Designing a minibinder against a Burkholderia transposase family protein

The target is a transposase family protein from Burkholderia, and the sequence used here may be just one domain of it. Its site consists mostly of loops, with a short stretch of strand, and offers a mixture of nonpolar side chains, acidic groups and exposed backbone.

Target sequence: MKEQGIRGLPGYLVRHVDEGAKALVIDADVKLEVMPCPHCDSDQVVGFGRRHRTVIDRPTRGRSVQIQLTVRRLQCKACSRTFCEMLPGVNEKRFMTDRLVKWIVAQAAKRTYVSIASEIGVAESTIRSICRDFPDLDRPRGRQRV

Starting binder, 77 residues: GRRKVYIYRLSERAYRELERISPRFPNLWFSIYGGRYYVFLFSDDRREVRRVRREMRRLSRRFGGVTERVYPARAFQ

This is the structural model for those sequences.
């Protein structure tokens, strides 16, 4: 039986879900077939290998969530540069989903950074960095997100 | 599949403003890649696409630097 996708992340196709007591591990591919070259905007982009990436997502029902992505590496035939395919809804710098980043900021209004970091399995300094970069002051409708 | 992906490349200022109002556009997906600011829309709904395009034109007038590319999206099997 195939999984159709990741709930709330329509840019991904799920191959397998490993459900543990404390963690969900989701094996997935990026749904994009084509993207423009980020350097020259050409559409002439071909496959040039694959890489594995771990992306952390928002915890759900008391479980941490990891997305194990097989990410295509691509080459632009127009400018010869290579790059990894884009990851919709993912902060490239932190390899976290955007919804996790927003969730962290919301949690920081009512919890310590240490507590949040412990729950999702990252360093406290990562939480501090996120909250510095994305202050909660930009939340116009209370705490609900996406 | 019939669904398309609309990939927008935005200036940082346009991206941050759109992110701030993103609850009004729940089907947008935000990504920073290679120091560039991208927004994705996966849609086959003409009204949704028109509404997003209107906002992108507004952002482009205010902040500049908005481009659109349209591609087919992989379908679920």
């Amino acid at each position: 039986m195939k999984e159709q996708g990741i709930r709330g992340l329509p840019g991904y196709l799920v191959r397998h879900v490993d459900e543990g007591a404390k963690a969900l591990v989701i094996d997935a591919d990026v749904k994009l077939e084509v993207m423009p070259c980020p350097h020259c905007d050409s559409d002439q982009v071909v496959g040039f290998g694959r890489r594995h990436r771990t992306v952390i997502d928002r915890p759900t029902r008391g479980r941490s969530v990891q997305i194990q992505l097989t990410v295509r590496r691509l080459q632009c035939k127009a400018c010869s540069r290579t790059f990894c395919e884009m990851l919709p809804g993912v902060n490239e710098k932190r390899f976290m989903t955007d919804r996790l980043v927003k969730w962290i900021v919301a949690q920081a209004a009512k919890r310590t950074y240490v507590s949040i970091a412990s729950e999702i399995g990252v360093a406290e300094s990562t939480i501090r960095s996120i909250c510095r970069d994305f202050p909660d002051l930009d939340r116009p409708r209370g705490r609900q997100r996406v | 599949g019939r669904r398309k992906v609309y990939i927008y490349r935005l200036s940082e200022r346009a991206y941050r403003e759109l992110e701030r109002i993103s609850p009004r556009f729940p089907n947008l997906w935000f990504s920073i890649y290679g120091g560039r600011y991208y927004v994705f829309l996966f849609s086959d709904d003409r009204r949704e696409v028109r509404r997003v395009r209107r906002e992108m034109r507004r952002l482009s007038r205010r902040f500049g630097g908005v481009t659109e590319r349209v591609y087919p999206a992989r379908a679920f099997q």

All structures and binding effects described here come from computation, not experiment. Each step makes one or more swaps in the template, the best binder so far, and is judged against it. Swaps always refer to the binder.

We begin with Y71I, in the binder's fourth strand. Y71 lies against target V34, P36 and D43, and hydrogen bonds to D43. The swap is expected to hurt, and the binder can no longer be placed reliably. Isoleucine has neither the ring's reach nor its hydroxyl, which probably suit a patch that is both nonpolar and acidic.

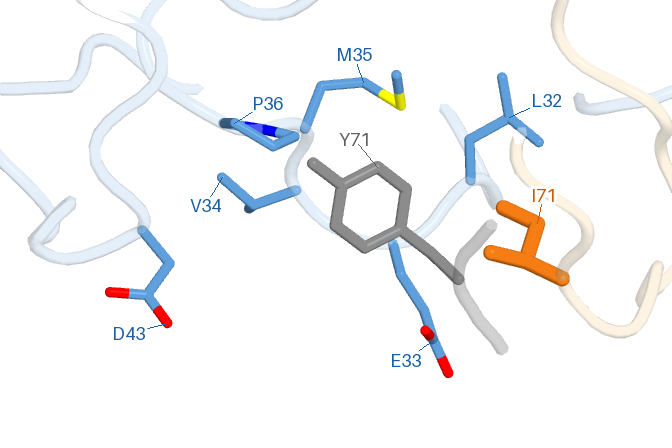
Y71I near target V34, P36 and D43, with the old side chain gray, the new one orange and target residues blue. The close-ups each come from a single predicted structure, whose polar contacts are dashed; only those that persist from model to model count as bonds in the text.

The next step is S31K/F40Y. S31, in the second strand, hydrogen bonds to the backbone of target V90, while F40, in the third, rests on target L32, M86 and P88. Predicted binding stays about the same, so the template stands. In a shifted pose, K31 keeps the V90 bond, adds one to the L87 backbone, touches M86 and forms a salt bridge with E92. Y40 retains only M86, so gains and losses may cancel.

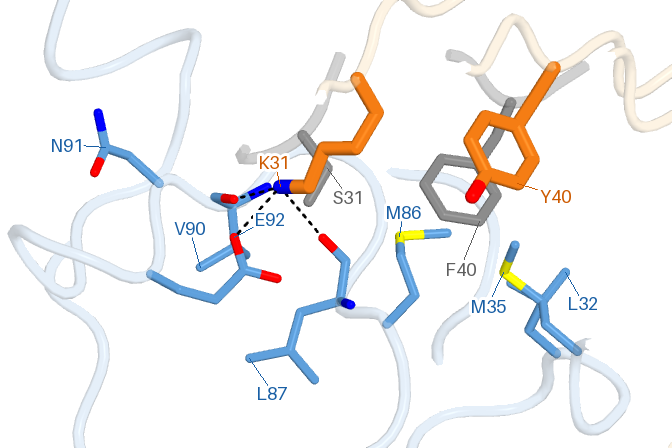
S31K/F40Y with target L32, M86, L87, V90 and E92.

Now consider Y33L/R36M. Y33, in the second strand, contacts target P38, C84, M86 and E92 and hydrogen bonds to the C84 backbone. R36, in the third, leans on P38 and bonds to its backbone. This is a poorer predicted binder, with no dependable pose. Both new side chains lack hydrogen bond donors, a plausible cost, though we cannot apportion it.

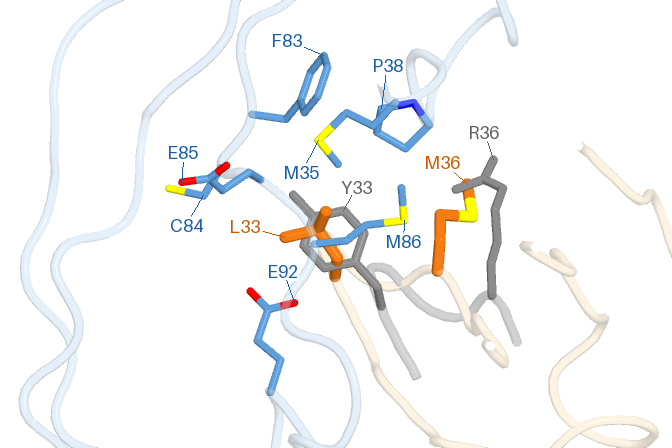
Y33L/R36M with target P38, C84, M86 and E92.

F40Y/R74F changes the ring over target L32, M86 and P88 together with R74, a residue of the binder's tail loop that touches target K31 and forms a salt bridge with E33. The pair is predicted to weaken binding, and the placement becomes uncertain. Phenylalanine may be ill suited to these charged neighbors, but F40Y has only been tolerated alongside S31K, so it remains a suspect too.

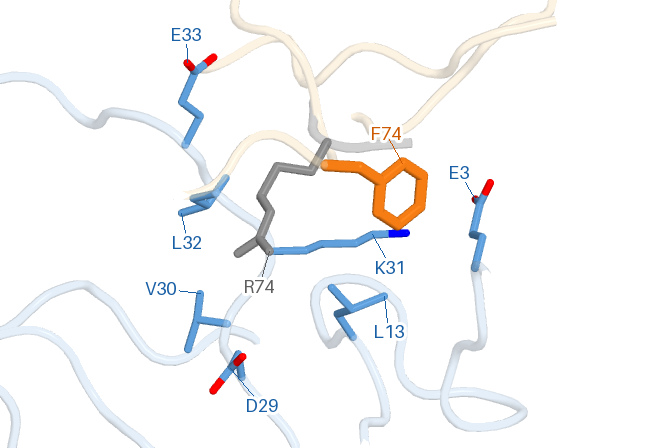
R74F beside target K31, L32 and E33.

In R24E/S31F, the first swap reverses a charge in the binder's first helix that has no steady target contact, and the second replaces the serine bonded to the target V90 backbone. The modelled interface deteriorates, leaving no trustworthy pose. Serine and lysine can both donate a hydrogen bond from position 31 and phenylalanine cannot, although R24E could also contribute.

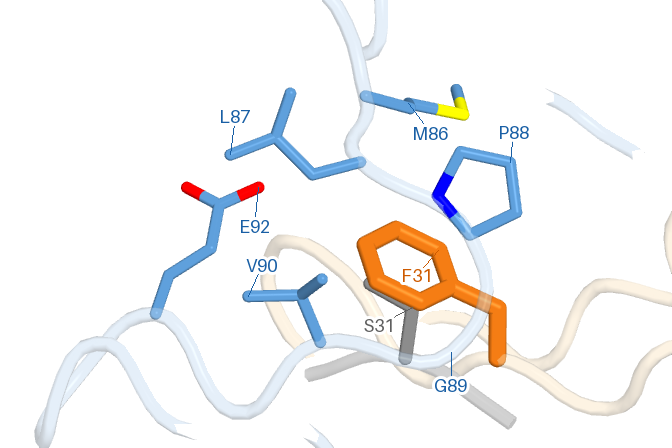
S31F near target M86, L87, V90 and E92.

R3Y/R74Q pairs R3, a loop residue without a lasting target contact, with the arginine that meets target K31 and E33. Predicted binding is essentially unchanged, and neither swap is kept. Y3 grazes target P10, and Q74 hydrogen bonds to target E3. The E33 salt bridge therefore seems dispensable, at least with these substitutes.

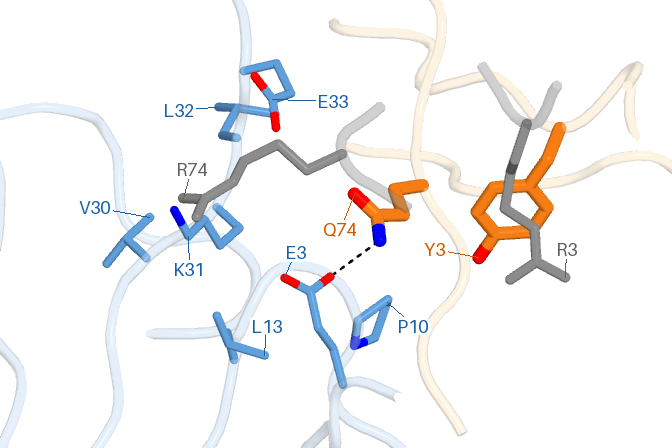
R3Y/R74Q with target E3, P10, K31 and E33.

I7T/R74T alters that arginine again, along with I7, a first-strand residue that brushes target L32, V34, P36 and M86. The variant is predicted to bind more weakly and finds no convincing position. Threonine may be too polar for the surroundings of position 7, or too short at 74 to reach the partners that arginine and glutamine find.

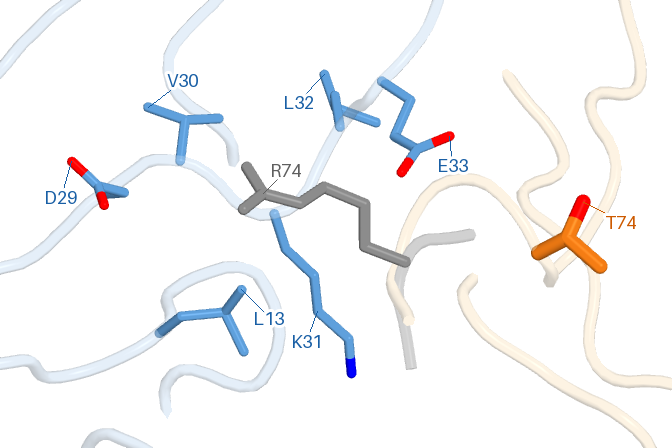
R74T near target K31 and E33, with the variant laid onto the earlier design's pose.

Next comes F30Y/R36M. F30, in the second strand, only skims target G89, V90 and D98, while R36 bonds to the target P38 backbone. The combination is expected to hurt, and its pose is unreliable. R36M has now appeared in two poorer variants, which casts suspicion on it without clearing F30Y.

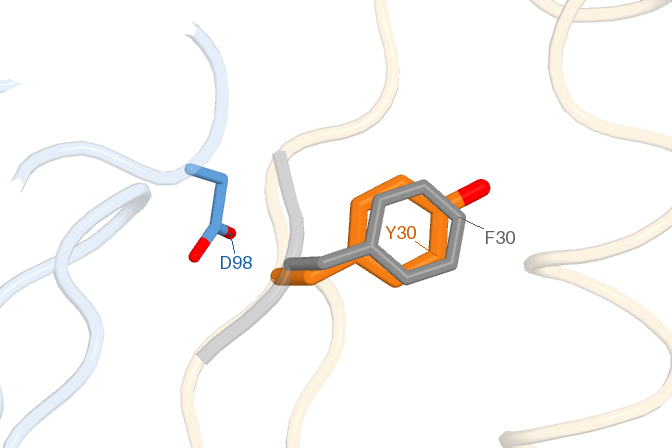
F30Y near target D98.

Y33N/G34A replaces the tyrosine spanning target P38, C84, M86 and E92, and the adjacent loop glycine, whose backbone hydrogen bonds to E92. The result is a better predicted binder and becomes the template. N33 preserves the C84 backbone bond and the M86 contact, while A34 now touches P38. The pair seems to share out the tyrosine's work, with a small polar group facing backbone and a methyl facing proline. Neither swap can be credited alone.

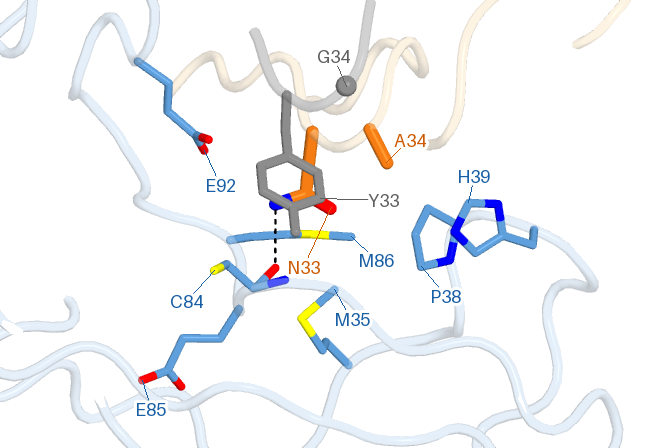
Y33N/G34A with target P38, C84, M86 and E92.

A75F lies in the tail, where A75 makes a backbone-to-backbone hydrogen bond with target E33. This swap is predicted to strengthen binding, and we carry it forward. F75 keeps that bond and lays its ring against target V34. The likely benefit is extra nonpolar packing at a position already held by its backbone.

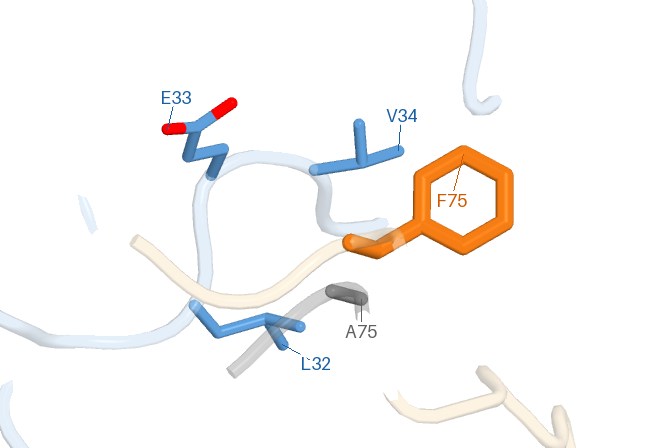
A75F with target L32, E33 and V34.

We turn to F40M/F76Y. In this template, F40 sits on target M86 and P88, and the tail residue F76 on target K31 and L32. The modelled interface deteriorates. M40 keeps the same partners, but Y76 loses its packing and merely grazes target E3. That suggests the tail as the cause, though flexible methionine may also fit less well than a ring.

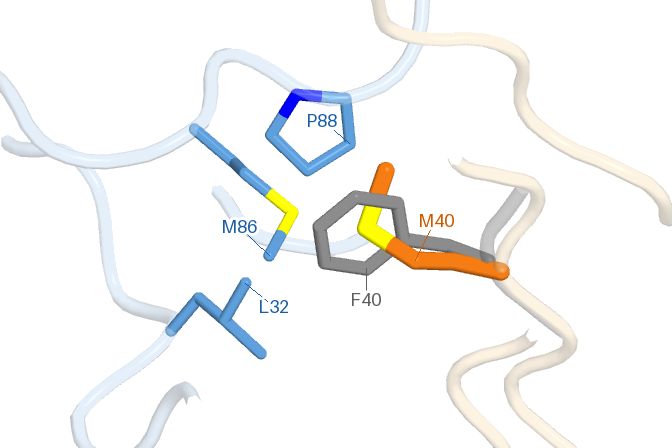
F40M with target L32, M86 and P88.

F30V shrinks a residue whose backbone now hydrogen bonds to that of target G89. It makes no real difference to predicted binding and is set aside. The bond survives, while binder S31 gains one to the target L87 backbone and binder F42 meets target L32. The ring at position 30 appears unnecessary.

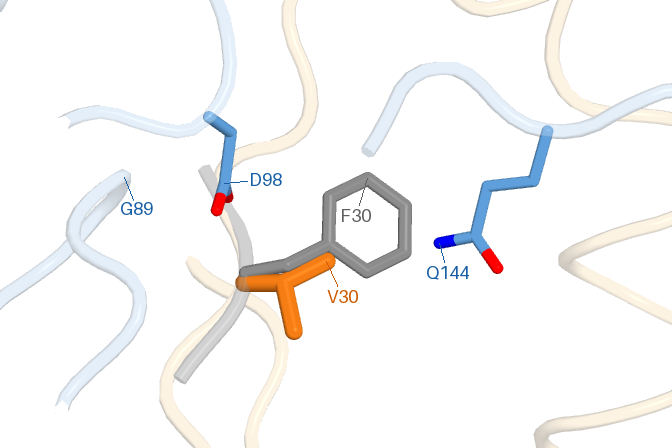
F30V near target G89 and D98.

F30S/F40Q puts polar side chains at that same position by target G89 and at the one covering target M86 and P88. This is a far poorer predicted binder. Both residues keep their partners, so their contacts alone do not explain the size of the drop, although binder W29 loses target G89 and binder F76 loses target K31. An amide may be costly on a nonpolar patch, and serine may support the strand less well than valine or phenylalanine.

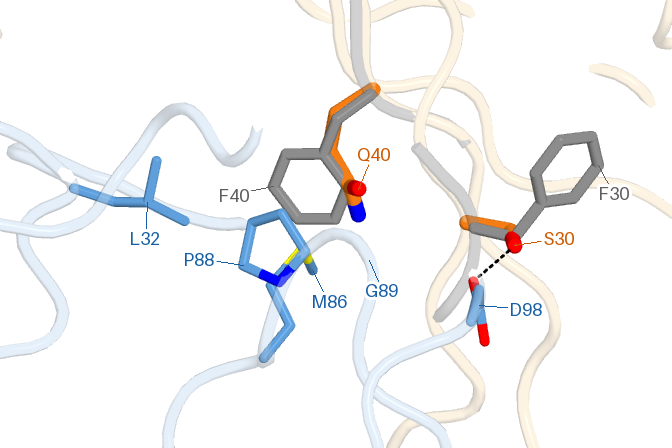
F30S/F40Q with target M86, P88 and G89.

R36F changes only the arginine that leans on target P38 and bonds to its backbone. The variant is predicted to bind much more weakly. F36 touches P38 and H39 but loses the hydrogen bond. The pose shifts, separating binder V5 from target L32 and bringing binder R16 near the like charge of target K93. Together with the R36M variants, this suggests that nonpolar packing cannot replace arginine's polar end.

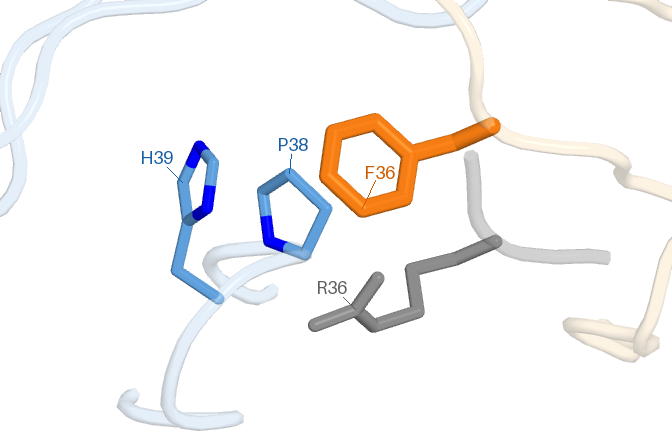
R36F beside target P38 and H39.

R3P/Q77M alters both ends of the binder. R3 lightly touches target P10, while Q77 hydrogen bonds to the backbones of target V30 and K31 and contacts K31 and E33. The pair is expected to hurt. In a shifted pose, P3 has no steady contact, M77 moves to P10, and binder F76 leaves target L32. Losing the tail's hydrogen bonds is a plausible cause, though proline may contribute.

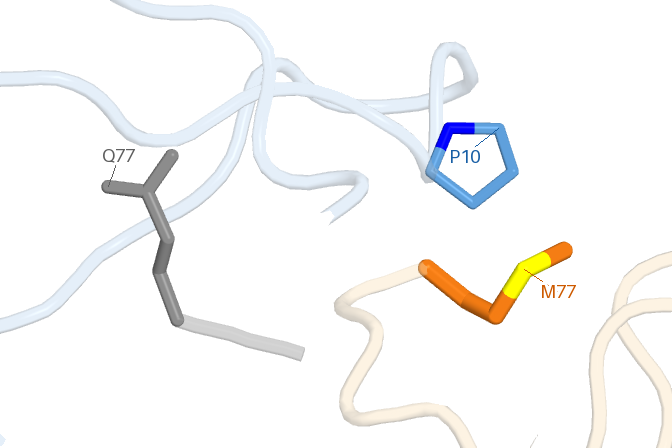
Q77M near target P10, with the old binder laid onto the new pose.

F75M replaces the ring on target V34, at the position whose backbone bonds to target E33. Predicted binding weakens. M75 loses both interactions and only brushes target K31. Since phenylalanine outperforms both alanine and methionine, its broad, rigid shape probably matters beyond being nonpolar.

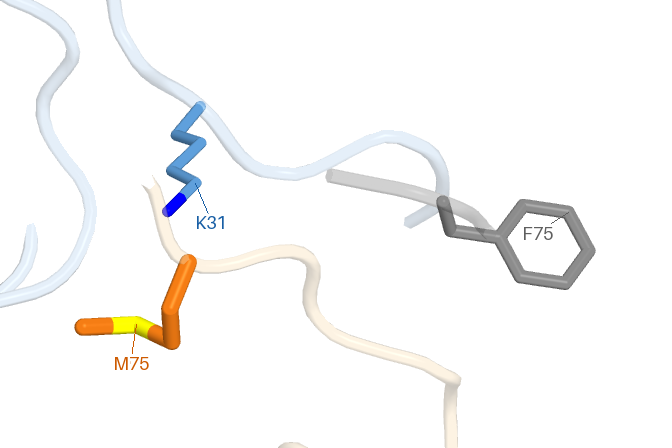
F75M near target K31.

I7T/F76Y adds hydroxyls where I7 now rests on target P36 and F76 on target K31 and L32. The modelled interface deteriorates sharply, and no credible pose emerges. Each swap has already appeared in a poorer variant, so both sites may prefer nonpolar groups, but neither swap has been tested alone.

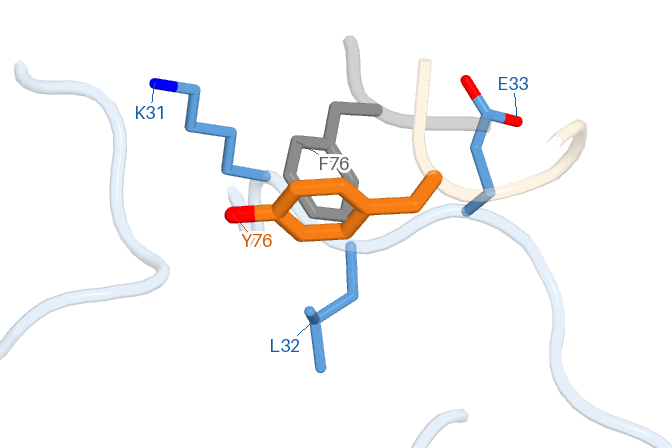
F76Y with target K31, L32 and E33.

W29Y/F30V changes neighbors in the second strand. W29 covers target G8, L9, P10, P88 and G89, and F30 bonds through its backbone to G89. This variant is predicted to bind more tightly and becomes the template. Y29 hydrogen bonds to the G8 backbone while still packing on the other residues. V30 keeps the G89 bond, and binder S31 gains one to the target L87 backbone. Because F30V alone was neutral, the gain probably comes from tyrosine's ring and hydroxyl, perhaps with help from valine.

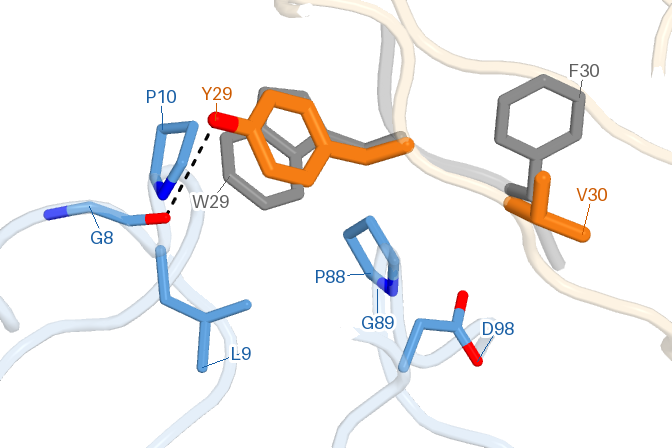
W29Y/F30V with target G8, L9, P10, P88 and G89.

Y38K/Q77D introduces charges at Y38, which lies in the third strand against target P38 and M86, and at Q77, now only lightly touching target K31 and E33. It is predicted to weaken binding greatly, and the binder's position becomes doubtful. Lysine may suit that nonpolar patch poorly, and aspartate may be repelled by E33. The two effects cannot be separated.

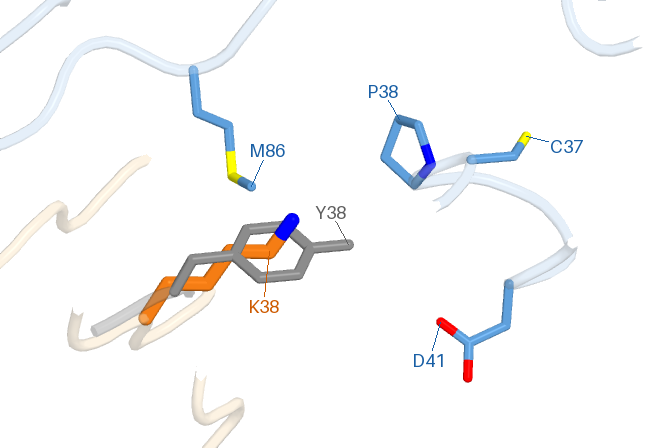
Y38K near target P38 and M86.

The best design carries W29Y/F30V/Y33N/G34A/A75F. It is a far better predicted binder than the start, and its interface is modelled with confidence.

Final sequence: GRRKVYIYRLSERAYRELERISPRFPNLYVSINAGRYYVFLFSDDRREVRRVRREMRRLSRRFGGVTERVYPARFFQ

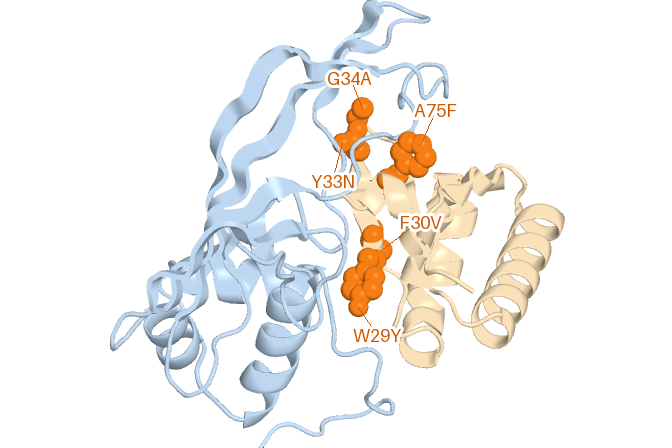
The final complex, with the target pale blue, the binder pale orange and side chains that differ from the start as orange spheres.

What does this target want? The predictions favor aromatic rings over its nonpolar patches: binder Y29 on target L9, P10 and P88, binder Y38 and F40 on target M86 and the nearby prolines, and binder Y71 and F75 on target V34. The evidence is most direct at 71 and 75, where single swaps to nonaromatic residues are expected to hurt.

They also favor hydrogen bonds to exposed target backbone, from binder Y29 to G8, V30 to G89, S31 to L87, N33 to C84 and F75 to E33. Positions 31 and 33 seem to need hydrogen bond donors, with alanine at 34 covering target P38. Binder R9 and R69 pair with target D41 and D43, though neither was varied, and arginine at 36 is worth retaining.

The predictions argue against nonpolar replacements for R36 and, less firmly because those swaps came in pairs, against added polarity or charge at binder positions 7, 38, 40 and 76 and against changing Q77 to methionine or aspartate.